Nanobody replacements against a Strongyloidea metalloendopeptidase

A histidine on a helix sits at the centre of this site, with a second histidine one turn along and aromatic side chains nearby. The target is a metalloendopeptidase from Strongyloidea, and the binder is a nanobody. All structures and effects here are computed, and none has been confirmed by experiment.

Target sequence: MWSPNQPIPYAIDPSLYYLTGLVNQAIQFWTQNTCLSFTNNPNAFNRLRIYKGDGCWSYVGKQPTWASQDVSIGDGCDTLGTVCHEIAHALGFYHT

Starting nanobody: EVQLVESGGGLVQAGGSLRLSCVASGITVETAFLAWYRQPPGNERDWVATIFKSFLLYADSVKGRFTVSRDNAKNTLYLQMNSLEPEDTATYYCWDMDNRIWGQGTLVTVSS

This is the structural model for those sequences.
Amino acid sequence: MWSPNQPIPYAIDPSLYYLTGLVNQAIQFWTQNTCLSFTNNPNAFNRLRIYKGDGCWSYVGKQPTWASQDVSIGDGCDTLGTVCHEIAHALGFYHT
Amino acid sequence: EVQLVESGGGLVQAGGSLRLSCVASGITVETAFLAWYRQPPGNERDWVATIFKSFLLYADSVKGRFTVSRDNAKNTLYLQMNSLEPEDTATYYCWDMDNRIWGQGTLVTVSS
Repeated sequence: MWSPNQPIPYAIDPSLYYLTGLVNQAIQFWTQNTCLSFTNNPNAFNRLRIYKGDGCWSYVGKQPTWASQDVSIGDGCDTLGTVCHEIAHALGFYHT
Repeated sequence: EVQLVESGGGLVQAGGSLRLSCVASGITVETAFLAWYRQPPGNERDWVATIFKSFLLYADSVKGRFTVSRDNAKNTLYLQMNSLEPEDTATYYCWDMDNRIWGQGTLVTVSS
């Protein structure tokens, strides 16, 4: 589980630089609406790697033994709602 | 299985209001990631809004005019559309983001 006491490290992969603004808006949404914070650190252990993969998906919650965990924003995923949704999965939010 | 059924579309004059409904089965609207999308004639589907628990997100083009809400007892998602413009003419769909299920859509036509 991600700690509110430490910024969540992330990096935007070069494949997704064309959506940097959108990703920043999604990060800002979660920062403003939760106790969590984020830091852009491409070398951090446990970083979110936000990249252009195949489809819209994310691993659910913190993967504590991984250097990075992927958040995929592919074709058709380029809305604020979808990017926020995939980051929510990485944060551990899911419907039950 | 998940089903989403939209209703409430129709013809409305510019400046008018309309409320769309999306009745869900197979999921719980209270906790689901749900979205409204719209498809203008001859165009791609555009994102309108997303709701998840207490979190709400709106596209810039509808902020201040459209409001998403839920009735958990009826397992229904709503889209209240105010100050409608001809550019809001589209088929409106609800979308279950996790199960990737679309509703059938409901047509809104805004006349000048």

Numbering is sequential along each chain, with no antibody scheme applied. The central histidine is the target's His85. Replacements are always in the binder, and each step is compared with the parent sequence, the best design so far.

The first step is F33L/L56D/L57F. Phe33 in CDR1 rests on the target's His85 and Ala88. In CDR2, Leu56 grazes the target's Phe29, and Leu57 lies against Phe29, Leu80 and Cys84. Predicted binding, given these replacements, drops sharply. No reliable pose emerges. A ring at 57 may crowd that hydrophobic patch, but the three changes cannot be separated.

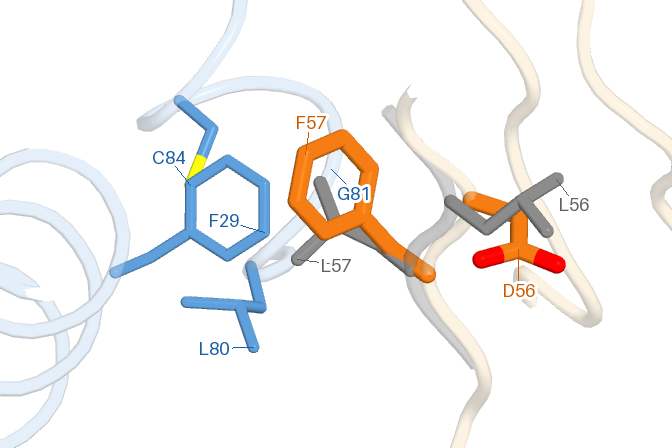
L57F and L56D laid on the parent's pose near target Phe29, Leu80 and Cys84, with old side chains gray, new ones orange and target residues blue. The close-ups each come from a single predicted structure, whose polar contacts are dashed; the text goes by what most predictions agree on, which may be fewer bonds.

Next is T31H/F52I/F55W. Thr31 in CDR1 brushes the target's His95 and Thr96. In CDR2, Phe52 meets the target's Phe93, and Phe55 covers Phe29, Trp30, Asn33 and Thr34. The prediction: a better binder, and the new parent sequence. His31 stays peripheral. Ile52 now contacts the target's Trp30, Cys84 and His85, while Trp55 keeps the old partners and adds Phe93. The binder's Phe33 trades Ala88 for Tyr94. The compact isoleucine probably fits between the helices while the broad indole takes over Phe93, though no replacement is tested alone.

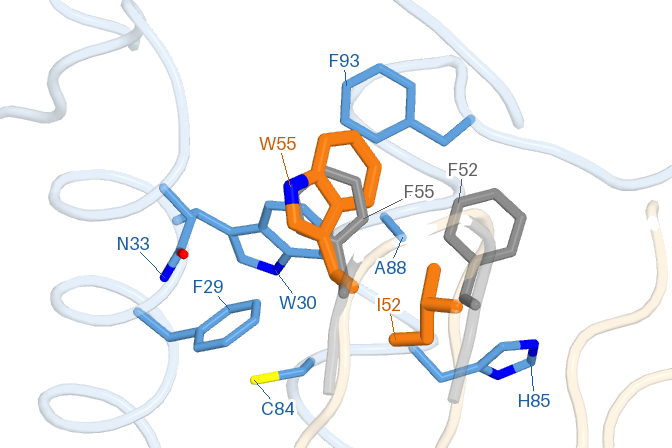
F55W and F52I beside target Phe29, Trp30, Cys84, His85 and Phe93.

T50K/L56T/D98G follows. Thr50 in CDR2 sits on the target's Gly81, and Leu56 skims Phe29. Asp98 in CDR3 hydrogen-bonds to the target's His85 and His89 and leans on His95. Should these be made, recognition is expected to deteriorate badly. The binder cannot be placed with confidence. Glycine offers the histidines no side-chain partner, and lysine may be too long for the space over Gly81.

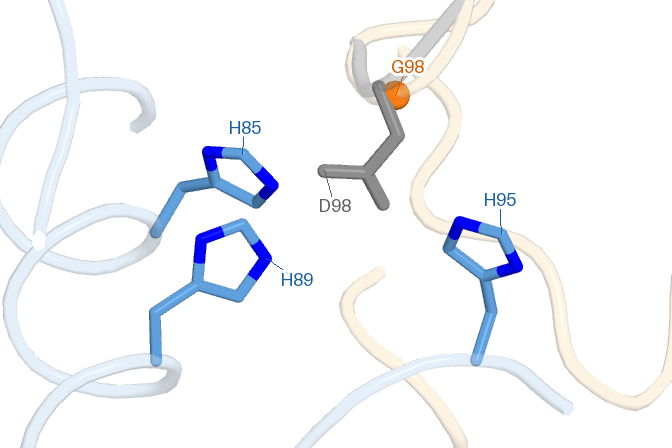
D98G laid on the parent's pose by target His85, His89 and His95.

In I52F/W55L/M97I, Ile52 starts against the target's Trp30, Cys84 and His85, Trp55 spans the aromatic patch from Phe29 to Phe93, and Met97 in CDR3 touches His85. The binder's modelled grip is greatly loosened, leaving no dependable pose. Phenylalanine at 52 was workable at the start, so suspicion falls more on the smaller Leu55 or the branched Ile97.

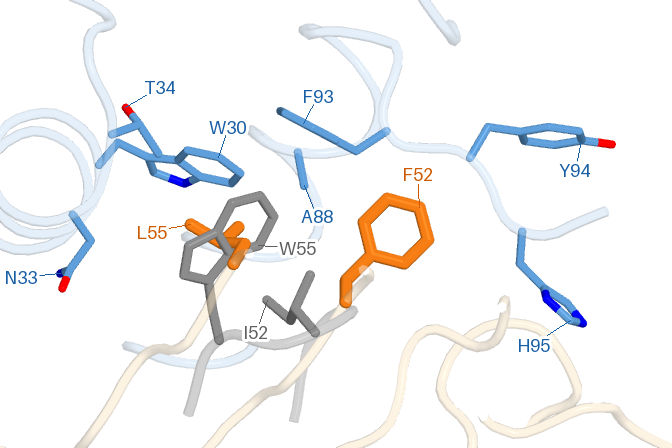
W55L and I52F near target Trp30, Asn33, Phe93 and Tyr94.

L56F/M97L changes Leu56, at the edge of the target's Phe29, and Met97, on His85. Predicted binding stays about level, and the parent sequence is kept. Phe56 finds no steady partner, while Leu97 holds the His85 contact. Leucine seems a fair substitute for methionine, being similarly hydrophobic and close in size.

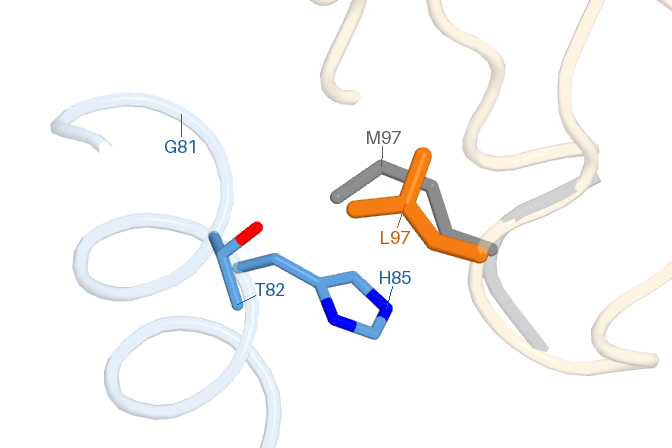
M97L beside target Gly81, Thr82 and His85.

I52F/W55F/M97F puts phenylalanine in place of Ile52, between the target's Trp30 and His85, Trp55, on the aromatic patch, and Met97, on His85. The forecast: a far worse binder, without a credible pose. Positions 52 and 55 merely return to their starting residues, which suggests that a rigid ring at 97 fits poorly beside His85.

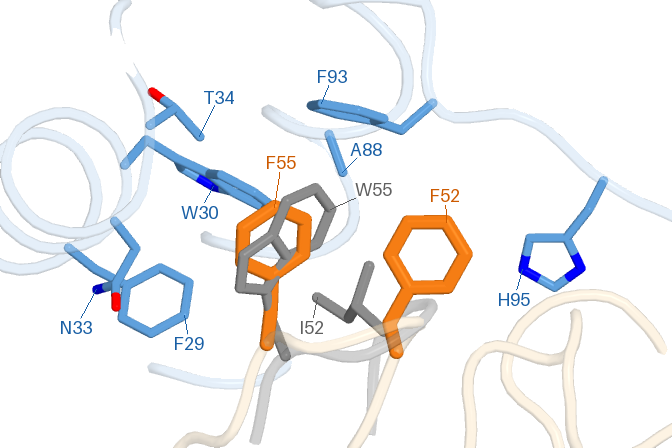
W55F and I52F near target Phe29, Trp30 and Phe93.

The next step is H31G/F33I/D98L. His31 brushes the target's His95 and Thr96, Phe33 now contacts His85, His89, Phe93 and Tyr94, and Asp98 bonds to His85 and His89. With these made, computed recognition deteriorates steeply, and the pose becomes uncertain. Leucine cannot accept hydrogen bonds as a carboxylate does, a plausible cause, although CDR1 changes too.

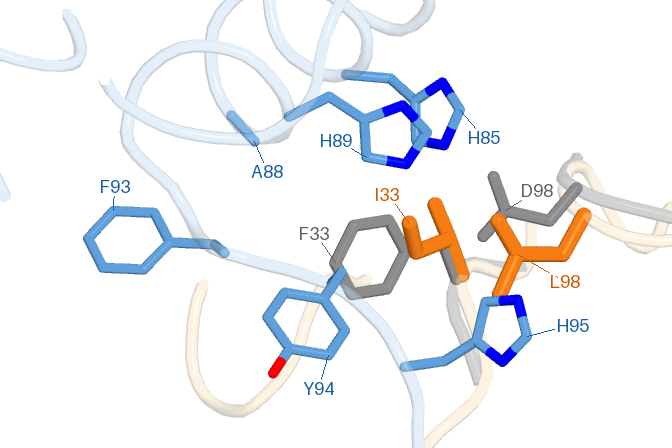
F33I and D98L laid on the parent's pose by target His85, His89, Phe93 and Tyr94.

The binder is next altered by H31L/A32I, at CDR1 residues that only graze the target's His95 and, for His31, Thr96. Its predicted grip is loosened. Leu31 still skims His95, and Ile32 has no consistent contact. Such faint contacts do not explain the loss.

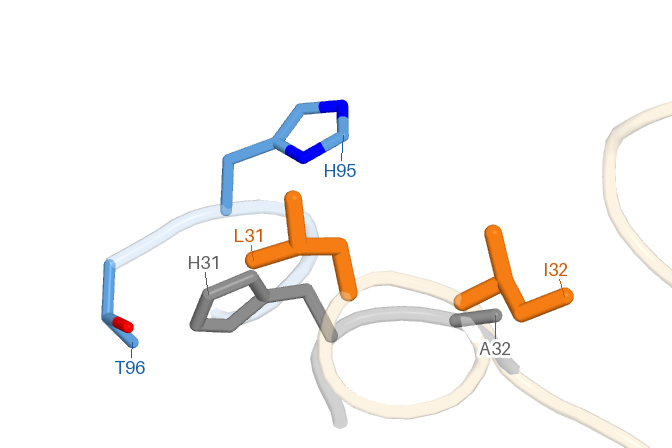
H31L and A32I near target His95 and Thr96.

W55F/M97S/D98S replaces Trp55, on the target's aromatic patch, Met97, on His85, and Asp98, bonded to His85 and His89. Modelled binding drops heavily, and no pose is trustworthy. The short serines probably leave the histidines without hydrophobic cover or a charged partner, while phenylalanine offers less surface than tryptophan.

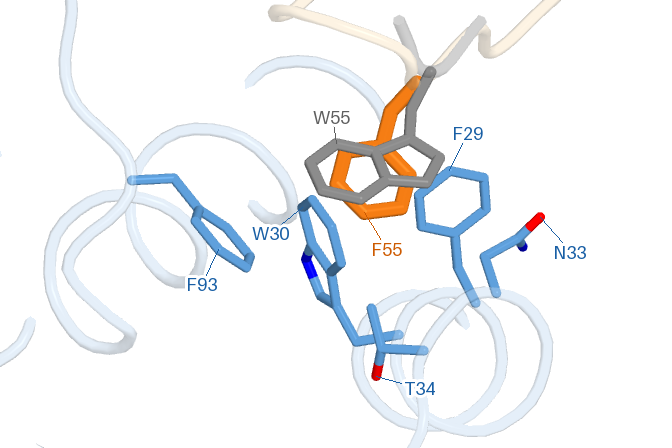
W55F laid on the parent's pose against target Phe29, Trp30, Asn33 and Phe93.

F33V/D98N involves Phe33 and Asp98, which both meet the target's His85 and His89, one by packing and the other by hydrogen bonding. The prediction: a much worse binder, with no settled placement. Asparagine keeps the shape of aspartate without its charge, so charge may matter here, but valine at 33 could equally be responsible.

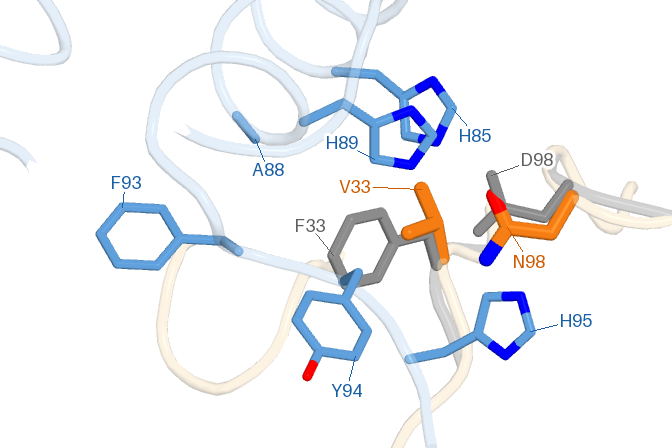
F33V and D98N laid on the parent's pose by target His85, His89 and Tyr94.

F33W/T50F changes Phe33, among the target's histidines, Phe93 and Tyr94, and Thr50, over Gly81. Should both be made, recognition is predicted to deteriorate severely. No convincing pose is found. Both side chains grow, and the added bulk may hold the binder off the His85 helix.

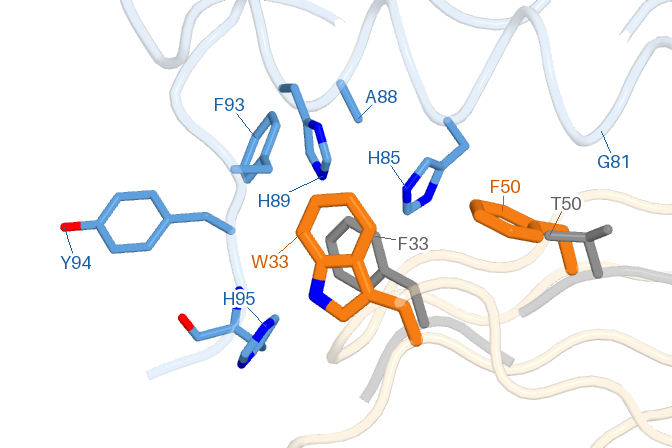
F33W and T50F near target Gly81, His85, His89 and Tyr94.

In I52W/K53G/D98S, Ile52 begins against the target's Trp30, Cys84 and His85, Lys53 in CDR2 just reaches Tyr94, and Asp98 bonds to His85 and His89. The computed grip is loosened drastically, and the binder has no clear position. Tryptophan may overfill the space at 52, and the carboxylate at 98 is again missing.

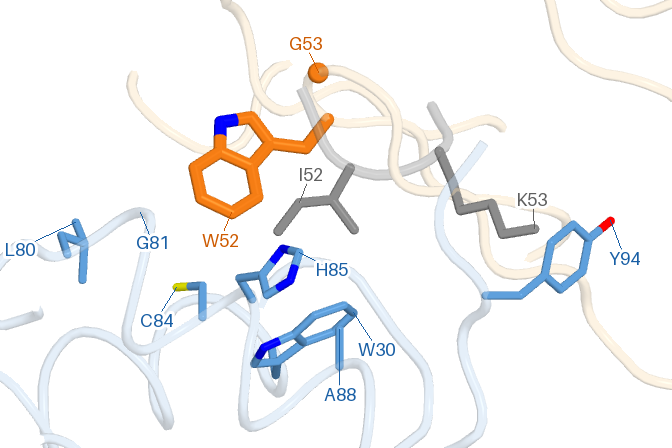
I52W and K53G near target Trp30, Cys84, His85 and Tyr94.

I52Q/L57D replaces Ile52 and Leu57, which share the target's Cys84 and also touch Trp30 and Phe29, respectively. Expected binding drops a long way, with no reliable pose. Polar and charged groups would give up water to lie on this largely hydrophobic surface, probably for little return.

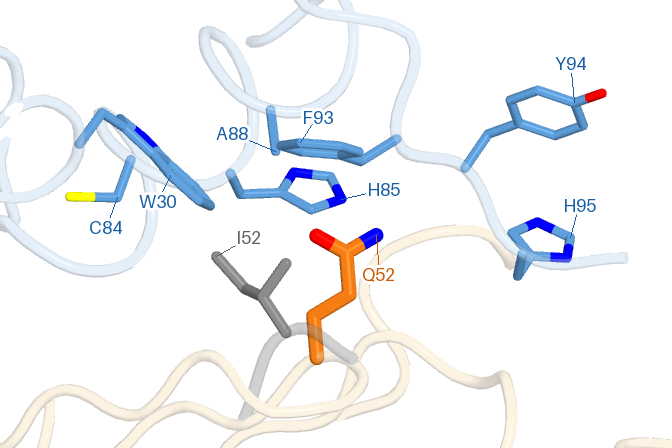
I52Q laid on the parent's pose by target Trp30, Cys84 and His85.

I52T/D98I alters two neighbours of the target's His85: Ile52, which also meets Trp30 and Cys84, and Asp98, which also bonds to His89. The forecast: a far worse binder, whose placement is unresolved. A hydrophobic contact turns more polar and a polar one hydrophobic, and either mismatch could be enough.

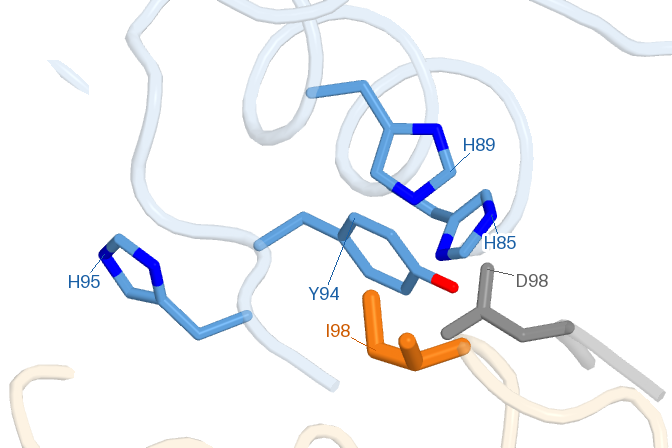
D98I beside target His85, His89 and His95.

Next comes A32I/F33G. Ala32 grazes the target's His95, and Phe33 lies against His85, His89, Phe93 and Tyr94. With these made, predicted recognition improves, and the variant becomes the parent sequence. Ile32 brushes the target's Tyr94, and Gly33 only skims His85 and Tyr94. The binder's Ile52 and Lys53 now rest on Tyr94 and Met97 reaches Thr82, while Asp98 stops leaning on His95. Removing the ring may let Tyr94 settle against CDR2. Ile32 also appeared in a weaker variant, which points toward the glycine without isolating it.

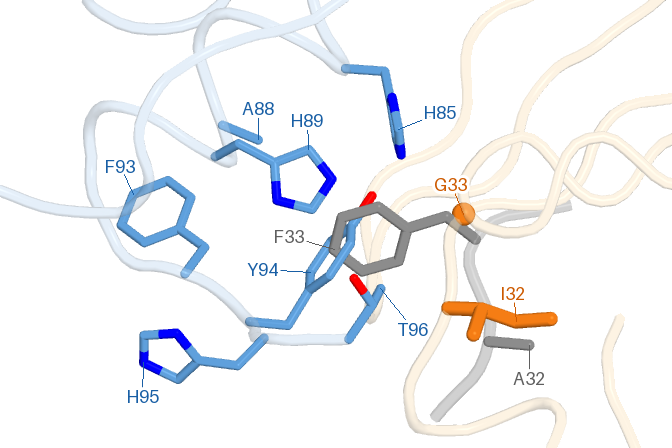
F33G and A32I near target His85, His89, Phe93 and Tyr94.

The binder is then altered by I52M/K53R. Ile52 contacts the target's Trp30, Cys84, His85 and Tyr94. Lys53 lies along Phe93 and Tyr94 and hydrogen-bonds to the Phe93 backbone. The modelled grip is loosened, so the parent sequence stays. Met52 keeps the same partners, and Arg53 keeps its hold on Phe93 but loses Tyr94. That loss, or the greater flexibility of methionine, may account for the decline.

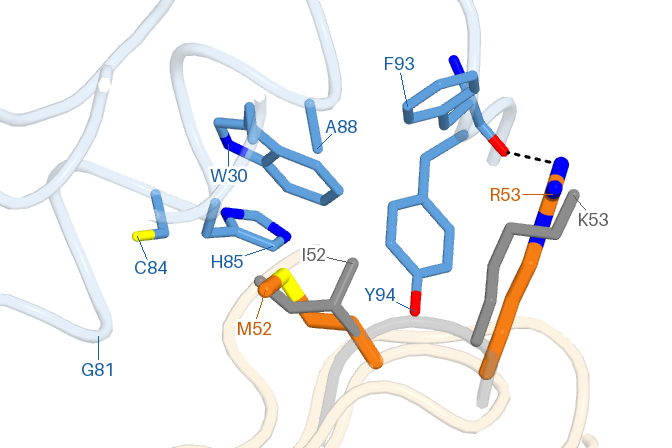
I52M and K53R near target Trp30, Cys84, His85, Phe93 and Tyr94.

The best design overall carries T31H/A32I/F33G/F52I/F55W. It is predicted to bind far better than the start, with moderate confidence in its interface.

Final nanobody: EVQLVESGGGLVQAGGSLRLSCVASGITVEHIGLAWYRQPPGNERDWVATIIKSWLLYADSVKGRFTVSRDNAKNTLYLQMNSLEPEDTATYYCWDMDNRIWGQGTLVTVSS

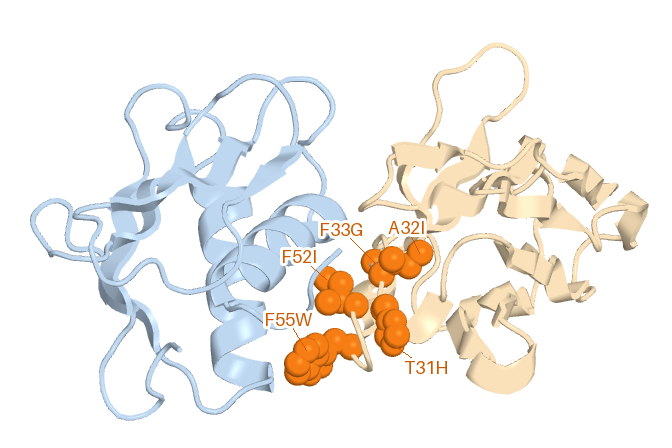
The whole final complex, with the target pale blue, the binder pale orange and side chains that differ from the start as orange spheres.

On this target, the predictions favor hydrophobic cover from CDR2. The binder's Trp55 spreads over the target's Phe29, Trp30 and Phe93 and hydrogen-bonds to the Asn33 backbone. Ile52 fits among Trp30, Cys84, His85 and Tyr94, Leu57 covers Phe29, Leu80 and Cys84, and Lys53 engages Phe93 and Tyr94. Glycine at 33, paired with Ile32, appears to leave useful room.

In CDR3 they favor Asp98 facing the target's His85 and His89, with methionine, or perhaps leucine, at 97. The binder's framework Trp47, on the target's Thr79, Leu80 and Gly81, and its Arg100, bonded to the Cys56 backbone, also contribute contacts but are never varied.

The predictions argue against losing the aspartate at 98, placing polar groups at 52 or 57, shrinking Trp55, or adding bulk at 33, 50 or 97. Each warning rests on combined replacements, so the share of any one position remains an inference.